Designing an antibody against acylphosphatase

A phenylalanine in a surface loop, with arginines all around it, marks this site on acylphosphatase from Bacteria candidate phyla. All structures and binding effects described here are computed, and none is measured.

Target sequence: MPEYQKMRVFGRVQRVLFRDSARRRAAASGLTGYVRNAEDGSLEIVAAGDGAKVAELFEWAKRGPIFARVDRYEISAVSFPETFGDFIIKY

Starting antibody Fv: VH: EVQLLESGGGLVQPGGSLRLSCAASGFTLSFYYMSWVRQAPGKGLEWVSAIIGDEGNTYYADSVKGRFTISRDNSKNTLYLQMNSLRAEDTAVYYCAKNPNDSGDFRFWGQGTLVTVSS VL: DIVMTQSPDSLAVSLGERATINCKSSQSLLQPLSGLNYLAWYQQKPGQPPKLLIYWASTRASGVPDRFSGSGSGTDFTLTISSLQAEDVAVYYCQQTWTPLSTFGQGTKVEIK

Co-folded model of the target and the binder:
Amino acid sequence: MPEYQKMRVFGRVQRVLFRDSARRRAAASGLTGYVRNAEDGSLEIVAAGDGAKVAELFEWAKRGPIFARVDRYEISAVSFPETFGDFIIKY
Amino acid sequence: EVQLLESGGGLVQPGGSLRLSCAASGFTLSFYYMSWVRQAPGKGLEWVSAIIGDEGNTYYADSVKGRFTISRDNSKNTLYLQMNSLRAEDTAVYYCAKNPNDSGDFRFWGQGTLVTVSS
Amino acid sequence: DIVMTQSPDSLAVSLGERATINCKSSQSLLQPLSGLNYLAWYQQKPGQPPKLLIYWASTRASGVPDRFSGSGSGTDFTLTISSLQAEDVAVYYCQQTWTPLSTFGQGTKVEIK
Repeated sequence: MPEYQKMRVFGRVQRVLFRDSARRRAAASGLTGYVRNAEDGSLEIVAAGDGAKVAELFEWAKRGPIFARVDRYEISAVSFPETFGDFIIKY
Repeated sequence: EVQLLESGGGLVQPGGSLRLSCAASGFTLSFYYMSWVRQAPGKGLEWVSAIIGDEGNTYYADSVKGRFTISRDNSKNTLYLQMNSLRAEDTAVYYCAKNPNDSGDFRFWGQGTLVTVSS
Repeated sequence: DIVMTQSPDSLAVSLGERATINCKSSQSLLQPLSGLNYLAWYQQKPGQPPKLLIYWASTRASGVPDRFSGSGSGTDFTLTISSLQAEDVAVYYCQQTWTPLSTFGQGTKVEIK
């Protein structure tokens, strides 16, 4: 089963261009997966591809875009029965 | 090549309206924090309004709140500032500015468009 | 609103000498997790739009000469021009980028003594 890395980001992380910034960076790095705003106010990034590029994306996400304020984050490995063909924003 | 081209400035009477346009090229406008900043003759810079992201959240300085409306048309990659109930103190050069989302991009400013509010 | 206060309002510096401009914010611009300060510096020459010099308090924008440097943290920031050149005659502004309701300092005019 394909393995993905999941990052949950907490703080002032919605309505600050976080999803747009994450998608653009992930696409530029050739990563697949998604980013979405969760109902609890957090942001969720799920990514697969080159491990160094995933780590680079997640390192950036610890800061986020200029108007974000990240108070904490959680990183875990997850398995999905399917693969993503692209990196998308989920609503 | 990032370019920002403002237009729509001119002479208008107090109480009148103008719409400013900022045509963007070299980047996708909706991915960035976009702002209008003005400078009255001989004065400093004053932030006026901003629009952020695909959600279209908008922000206004107290001096223009309720009178100015920032918007964008993503299909034309163009930013707008609708200015209503204009006052003499709104006289300024209006700049369109792109803000970076993160550490890698640089802010660009257009050349500005002059708005003169005079009876 | 975050109030940005620059000092001095103007200064005159001999060619090749150091120019120092201070900027104070009414509240901290430090992001706790990243350690970054959300403060930018701009240069504006007569008849031109402002040009970004420094962002995140100390990072030079692309193409900005090494003689320009930014420092400070929290509420107190400094722009330094280590060896003033004739082309550096301009008005300099600091800007807080902490909130979407971004604000500028009043500006500091730099002249040749």

Numbering is sequential along each chain. Antibody residues are marked heavy-chain or light-chain, and unmarked residues belong to the target. The phenylalanine, F67, initially lies against heavy-chain Y33 and light-chain P100. Each design mutates the baseline, the best antibody so far, and is compared with it.

Light-chain Y38, in CDR-L1, only grazes I66. What does Y38->G do?

Prediction: The mutation is tolerated, and the baseline stays. Glycine has no steady contact, while heavy-chain Y59 gains a hydrogen bond to the R15 backbone. The ring apparently contributes little at this stage.

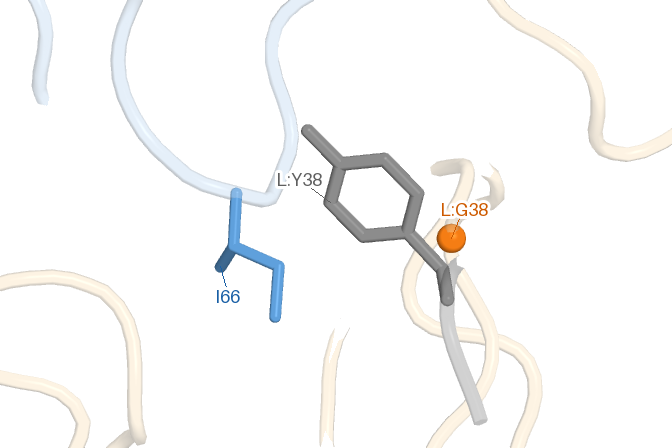
Light-chain Y38->G near I66, with the old side chain gray, the new one orange and target residues blue. The close-ups each come from a single predicted structure, whose polar contacts are dashed; the text counts only contacts that most of the models share.

Heavy-chain N101, in CDR-H3, brushes L17, S21, R24, P65 and I66. How does N101->V fare?

Prediction: The modelled interface improves, giving a new baseline. Valine packs against L17, and its backbone hydrogen-bonds to that of I66. A compact nonpolar side chain probably suits these greasy neighbours better than an amide.

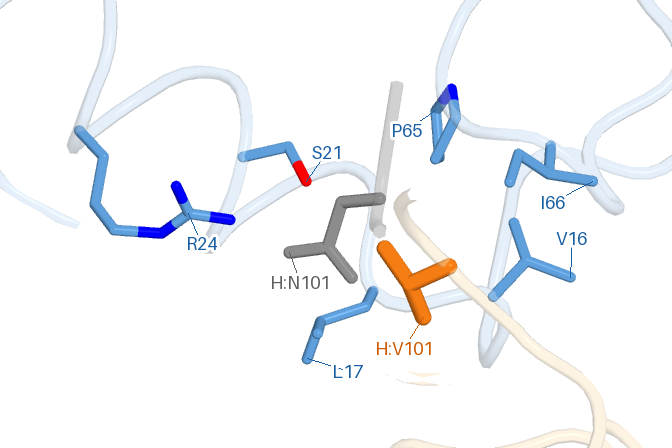
Heavy-chain N101->V with V16, L17, S21, R24, P65 and I66.

Heavy-chain N57 and light-chain L101 now have no steady contacts, and light-chain P100 skims R12. What follows from heavy-chain N57->S with light-chain P100->E and L101->V?

Prediction: The combination is advantageous and becomes the baseline. The glutamate forms a salt bridge with R12, the serine grazes R15 and the valine makes no lasting contact. Heavy-chain P100 stops packing on F67. The charge pair is a plausible reason, though no mutation is isolated.

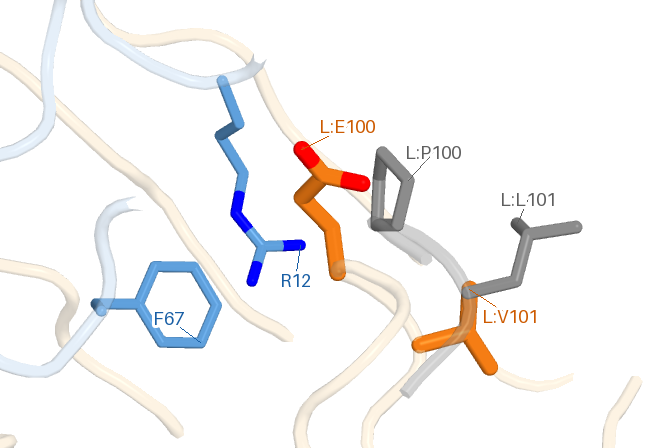
Light-chain P100->E and L101->V with R12 and F67.

Light-chain Q31, in CDR-L1, hydrogen-bonds to D71. What happens with Q31->K?

Prediction: The modelled interface deteriorates sharply, so glutamine stays. Lysine forms a salt bridge with D71 but also presses against positively charged R69, while light-chain W56 gains packing on R63. Repulsion from R69 may outweigh the new attraction.

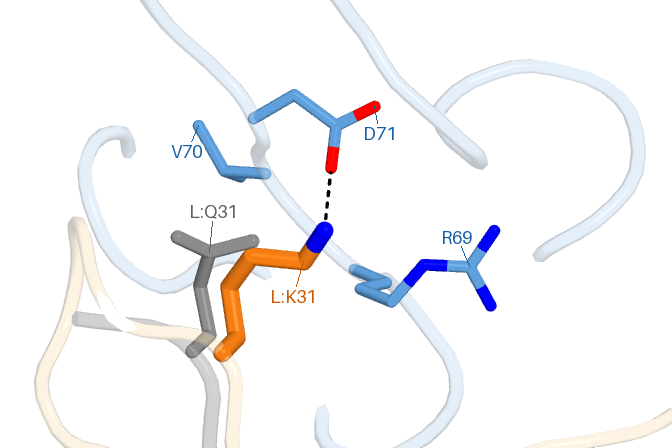
Light-chain Q31->K with R69, V70 and D71.

Heavy-chain F31 rests on L17 and heavy-chain S57 grazes R15. Light-chain T97 packs on F67 and bonds to R12 through its backbone. What of heavy-chain F31->Y and S57->G with light-chain T97->A?

Prediction: This set is damaging and is dropped. Tyrosine only brushes L17 and R24, glycine still grazes R15, and alanine keeps the backbone bond but loses F67. Heavy-chain D102 loses its salt bridge with R24, and light-chain W56 its hydrogen bond to I66. Any of these losses could contribute.

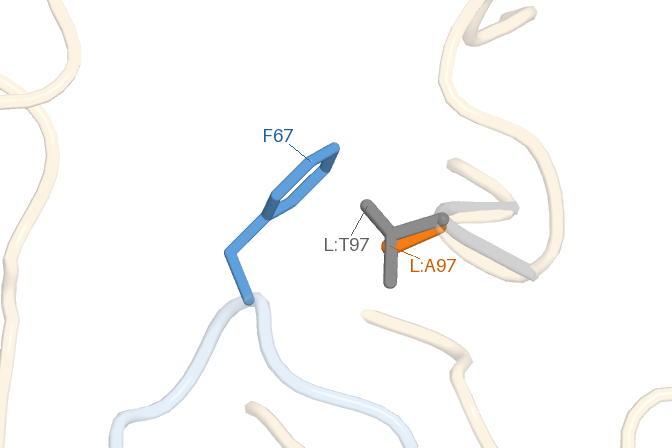
Light-chain T97->A beside F67.

Heavy-chain I52, in CDR-H2, packs against R15 and F67, while light-chain Q31 bonds to D71. How do heavy-chain I52->V and light-chain Q31->F fare together?

Prediction: They are severely damaging and are discarded. The model cannot place the antibody reliably. Valine is shorter and phenylalanine cannot make the glutamine's hydrogen bond, so either might be responsible.

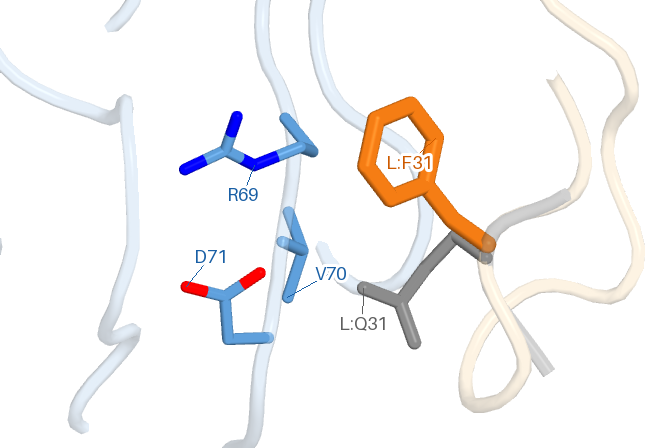
Light-chain Q31->F with R69, V70 and D71.

In the light chain, Y38 now packs on A68 and R69 and hydrogen-bonds to the A68 backbone. Framework residue Y55 lies on I66, and T97 contacts R12 and F67. What do light-chain Y38->W, Y55->W and T97->H do?

Prediction: The modelled interface deteriorates greatly, and the baseline holds. Histidine keeps the threonine's contacts, but light-chain W38 retains only R69 and light-chain W55 leaves I66. Heavy-chain V101 gains P65, yet the links from heavy-chain D102 to R24, light-chain Q31 to D71 and light-chain W56 to I66 disappear. The combined bulk may displace the loops.

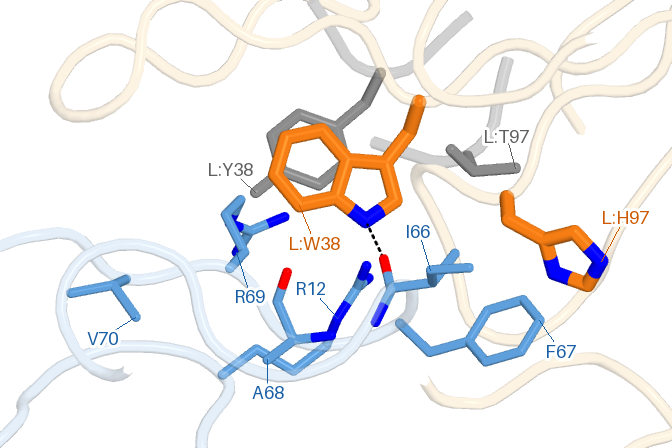
Light-chain Y38->W and T97->H with R12, I66, F67, A68, R69 and V70.

Heavy-chain E55 skims R15, and heavy-chain V101 holds L17 and the I66 backbone. What comes of heavy-chain E55->D and V101->S?

Prediction: The pair is tolerated without gain, leaving the baseline in place. Aspartate has no steady partner, and serine merely brushes L17 and I66. The thinner contacts do not explain the level result.

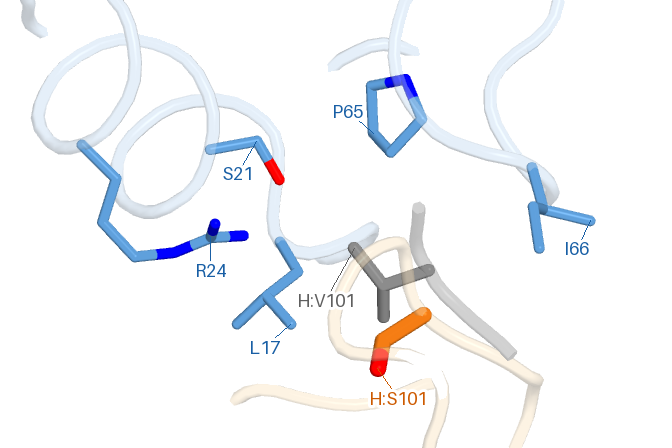
Heavy-chain V101->S with L17, S21, R24, P65 and I66.

Heavy-chain Y33, in CDR-H1, packs on F67, and light-chain E100, in CDR-L3, pairs with R12. What about heavy-chain Y33->R with light-chain E100->L?

Prediction: This design is strongly damaging and is set aside. No dependable binding arrangement emerges. Losing an aromatic partner and an acid while adding positive charge probably suits this arginine-rich site poorly, although the mutations cannot be separated.

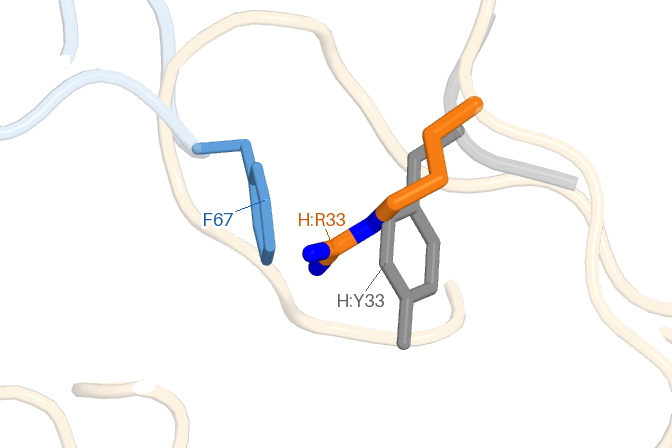
Heavy-chain Y33->R beside F67, with the variant laid onto the earlier design's pose.

Heavy-chain F31 still lies on L17, with heavy-chain E55 just reaching R15. How do heavy-chain F31->N and E55->D fare?

Prediction: The modelled interface improves, and both mutations enter the baseline. Neither new residue touches the target steadily, but light-chain W56 gains packing on R63. A small shift in fit is possible, though the contacts leave the cause unclear.

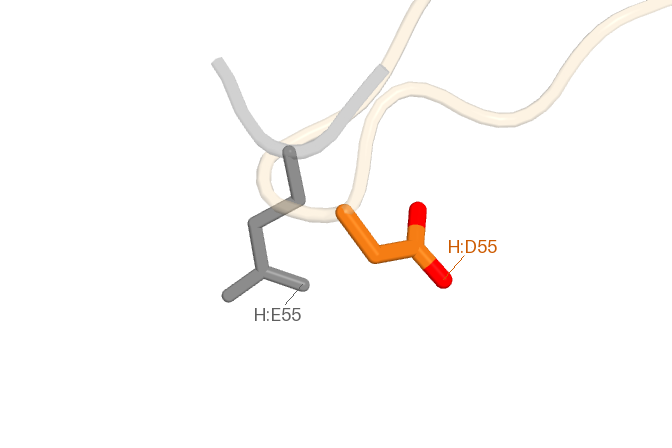
Heavy-chain E55->D, with the old binder laid onto the new pose and no target residue close enough to draw.

Heavy-chain D55 has no steady contact, and light-chain Q31 still bonds to D71. What is the effect of heavy-chain D55->E with light-chain Q31->K?

Prediction: The pair is very damaging and is not kept. The antibody's placement becomes uncertain. Lysine is the likelier cause, since it is damaging alone and earlier baselines carry the glutamate.

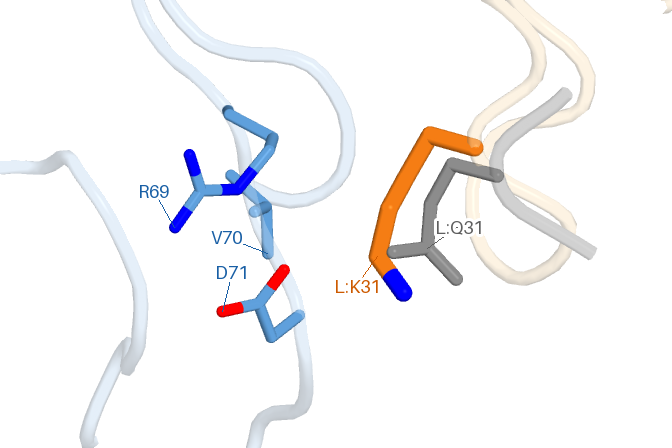
Light-chain Q31->K with R69, V70 and D71.

Heavy-chain N99 makes no lasting contact. Light-chain W56, in CDR-L2, covers R63, P65 and I66 and hydrogen-bonds to the I66 backbone. What do heavy-chain N99->L and light-chain W56->V bring?

Prediction: The modelled interface deteriorates markedly, so neither is carried forward. Leucine reaches F67, but valine loses the tryptophan's contacts, and light-chain Y38 stops packing on A68. Removing the broad ring and its hydrogen-bond donor is a likely, unisolated cause.

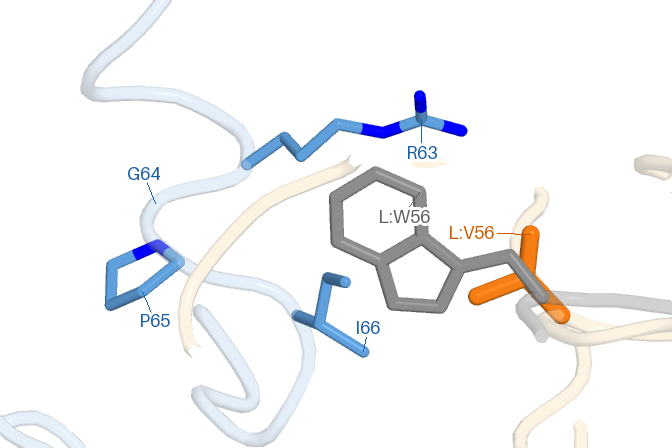
Light-chain W56->V with R63, G64, P65 and I66.

Neither heavy-chain D55 nor heavy-chain R107, in CDR-H3, steadily touches the target. What happens with heavy-chain D55->E and R107->D?

Prediction: Together they are advantageous and form the new baseline. Glutamate grazes R15 and R19, while aspartate has no steady contact. Light-chain Q31 gains packing on R69 and light-chain E100 on R12, as heavy-chain Y32 leaves L17. A more negative antibody may complement the arginines even at a distance.

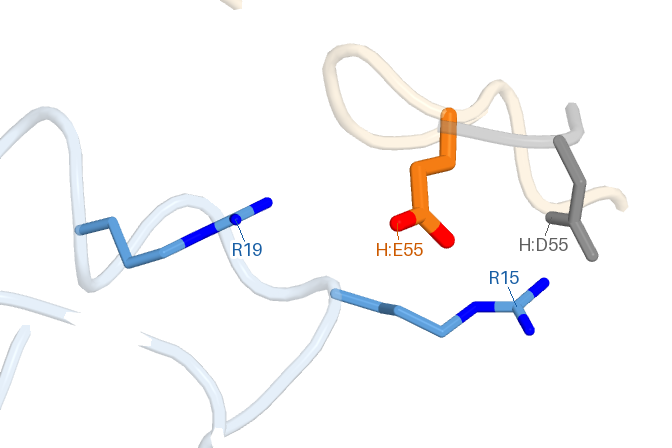
Heavy-chain D55->E with R15 and R19, the old binder laid onto the new pose.

Light-chain Y38 packs on A68 and R69 and bonds to the A68 backbone. What does Y38->W do alone?

Prediction: It is damaging, and tyrosine remains. Tryptophan preserves those contacts, and heavy-chain I52 gains V16, so the contacts offer no explanation. Given the earlier tolerance of glycine, extra bulk may be the problem.

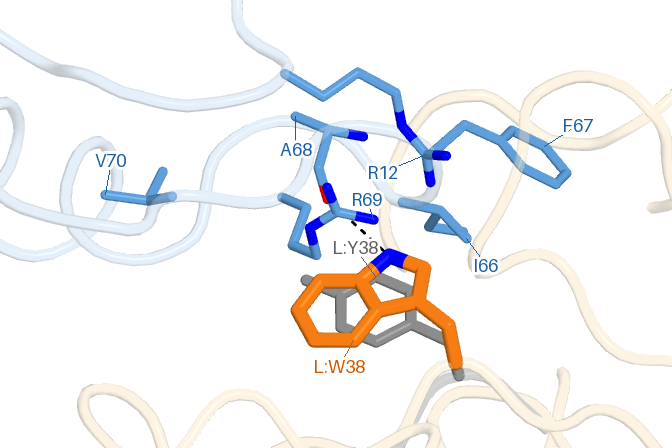
Light-chain Y38->W with R12, I66, F67, A68, R69 and V70.

Light-chain Y55 rests against I66. How does Y55->W fare alone?

Prediction: The mutation is tolerated but adds nothing, and the baseline is unchanged. Tryptophan also packs on I66, suggesting that either ring can serve.

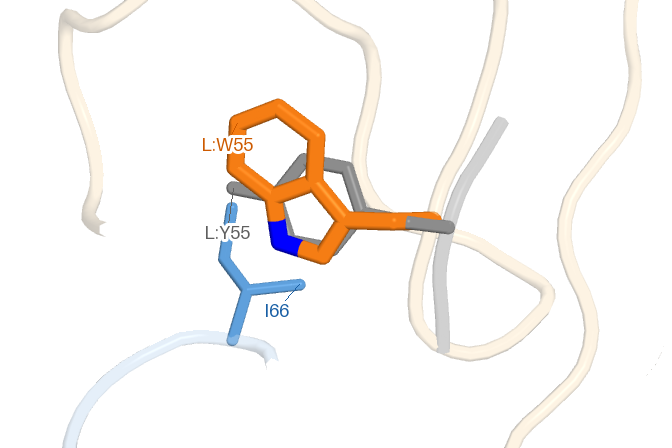
Light-chain Y55->W beside I66.

The best design carries heavy-chain F31->N, N57->S, N101->V and R107->D with light-chain P100->E and L101->V. It is predicted to be far better than the start, with a confidently modelled interface.

Final antibody: VH: EVQLLESGGGLVQPGGSLRLSCAASGFTLSNYYMSWVRQAPGKGLEWVSAIIGDEGSTYYADSVKGRFTISRDNSKNTLYLQMNSLRAEDTAVYYCAKNPVDSGDFDFWGQGTLVTVSS VL: DIVMTQSPDSLAVSLGERATINCKSSQSLLQPLSGLNYLAWYQQKPGQPPKLLIYWASTRASGVPDRFSGSGSGTDFTLTISSLQAEDVAVYYCQQTWTEVSTFGQGTKVEIK

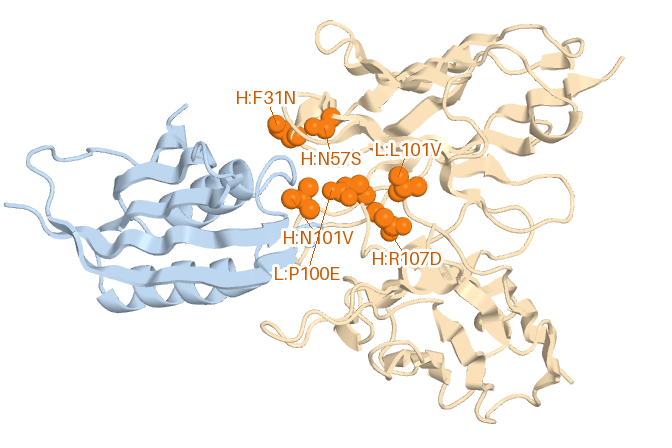
The final complex, with the target pale blue, the antibody pale orange and side chains that differ from the start as orange spheres.

The predictions favor nonpolar and aromatic cover for the loop around I66 and F67. Heavy-chain Y33 and I52 meet F67, heavy-chain P100 and light-chain Y55 and W56 meet I66, and compact heavy-chain V101 rests on L17. Light-chain W56 and Y38 also donate hydrogen bonds to the loop's backbone.

Around this core, they favor acidic or neutral polar partners: heavy-chain D54 for R19, heavy-chain S57 for R15, light-chain E100 for R12 and light-chain Q31 for D71. Light-chain T97 and W98 add backbone bonds to R12. The predictions discourage lysine beside R69, tryptophan at light-chain 38 and, less certainly, replacing heavy-chain Y33 or light-chain W56. A new salt bridge is worth judging by all the charges around it.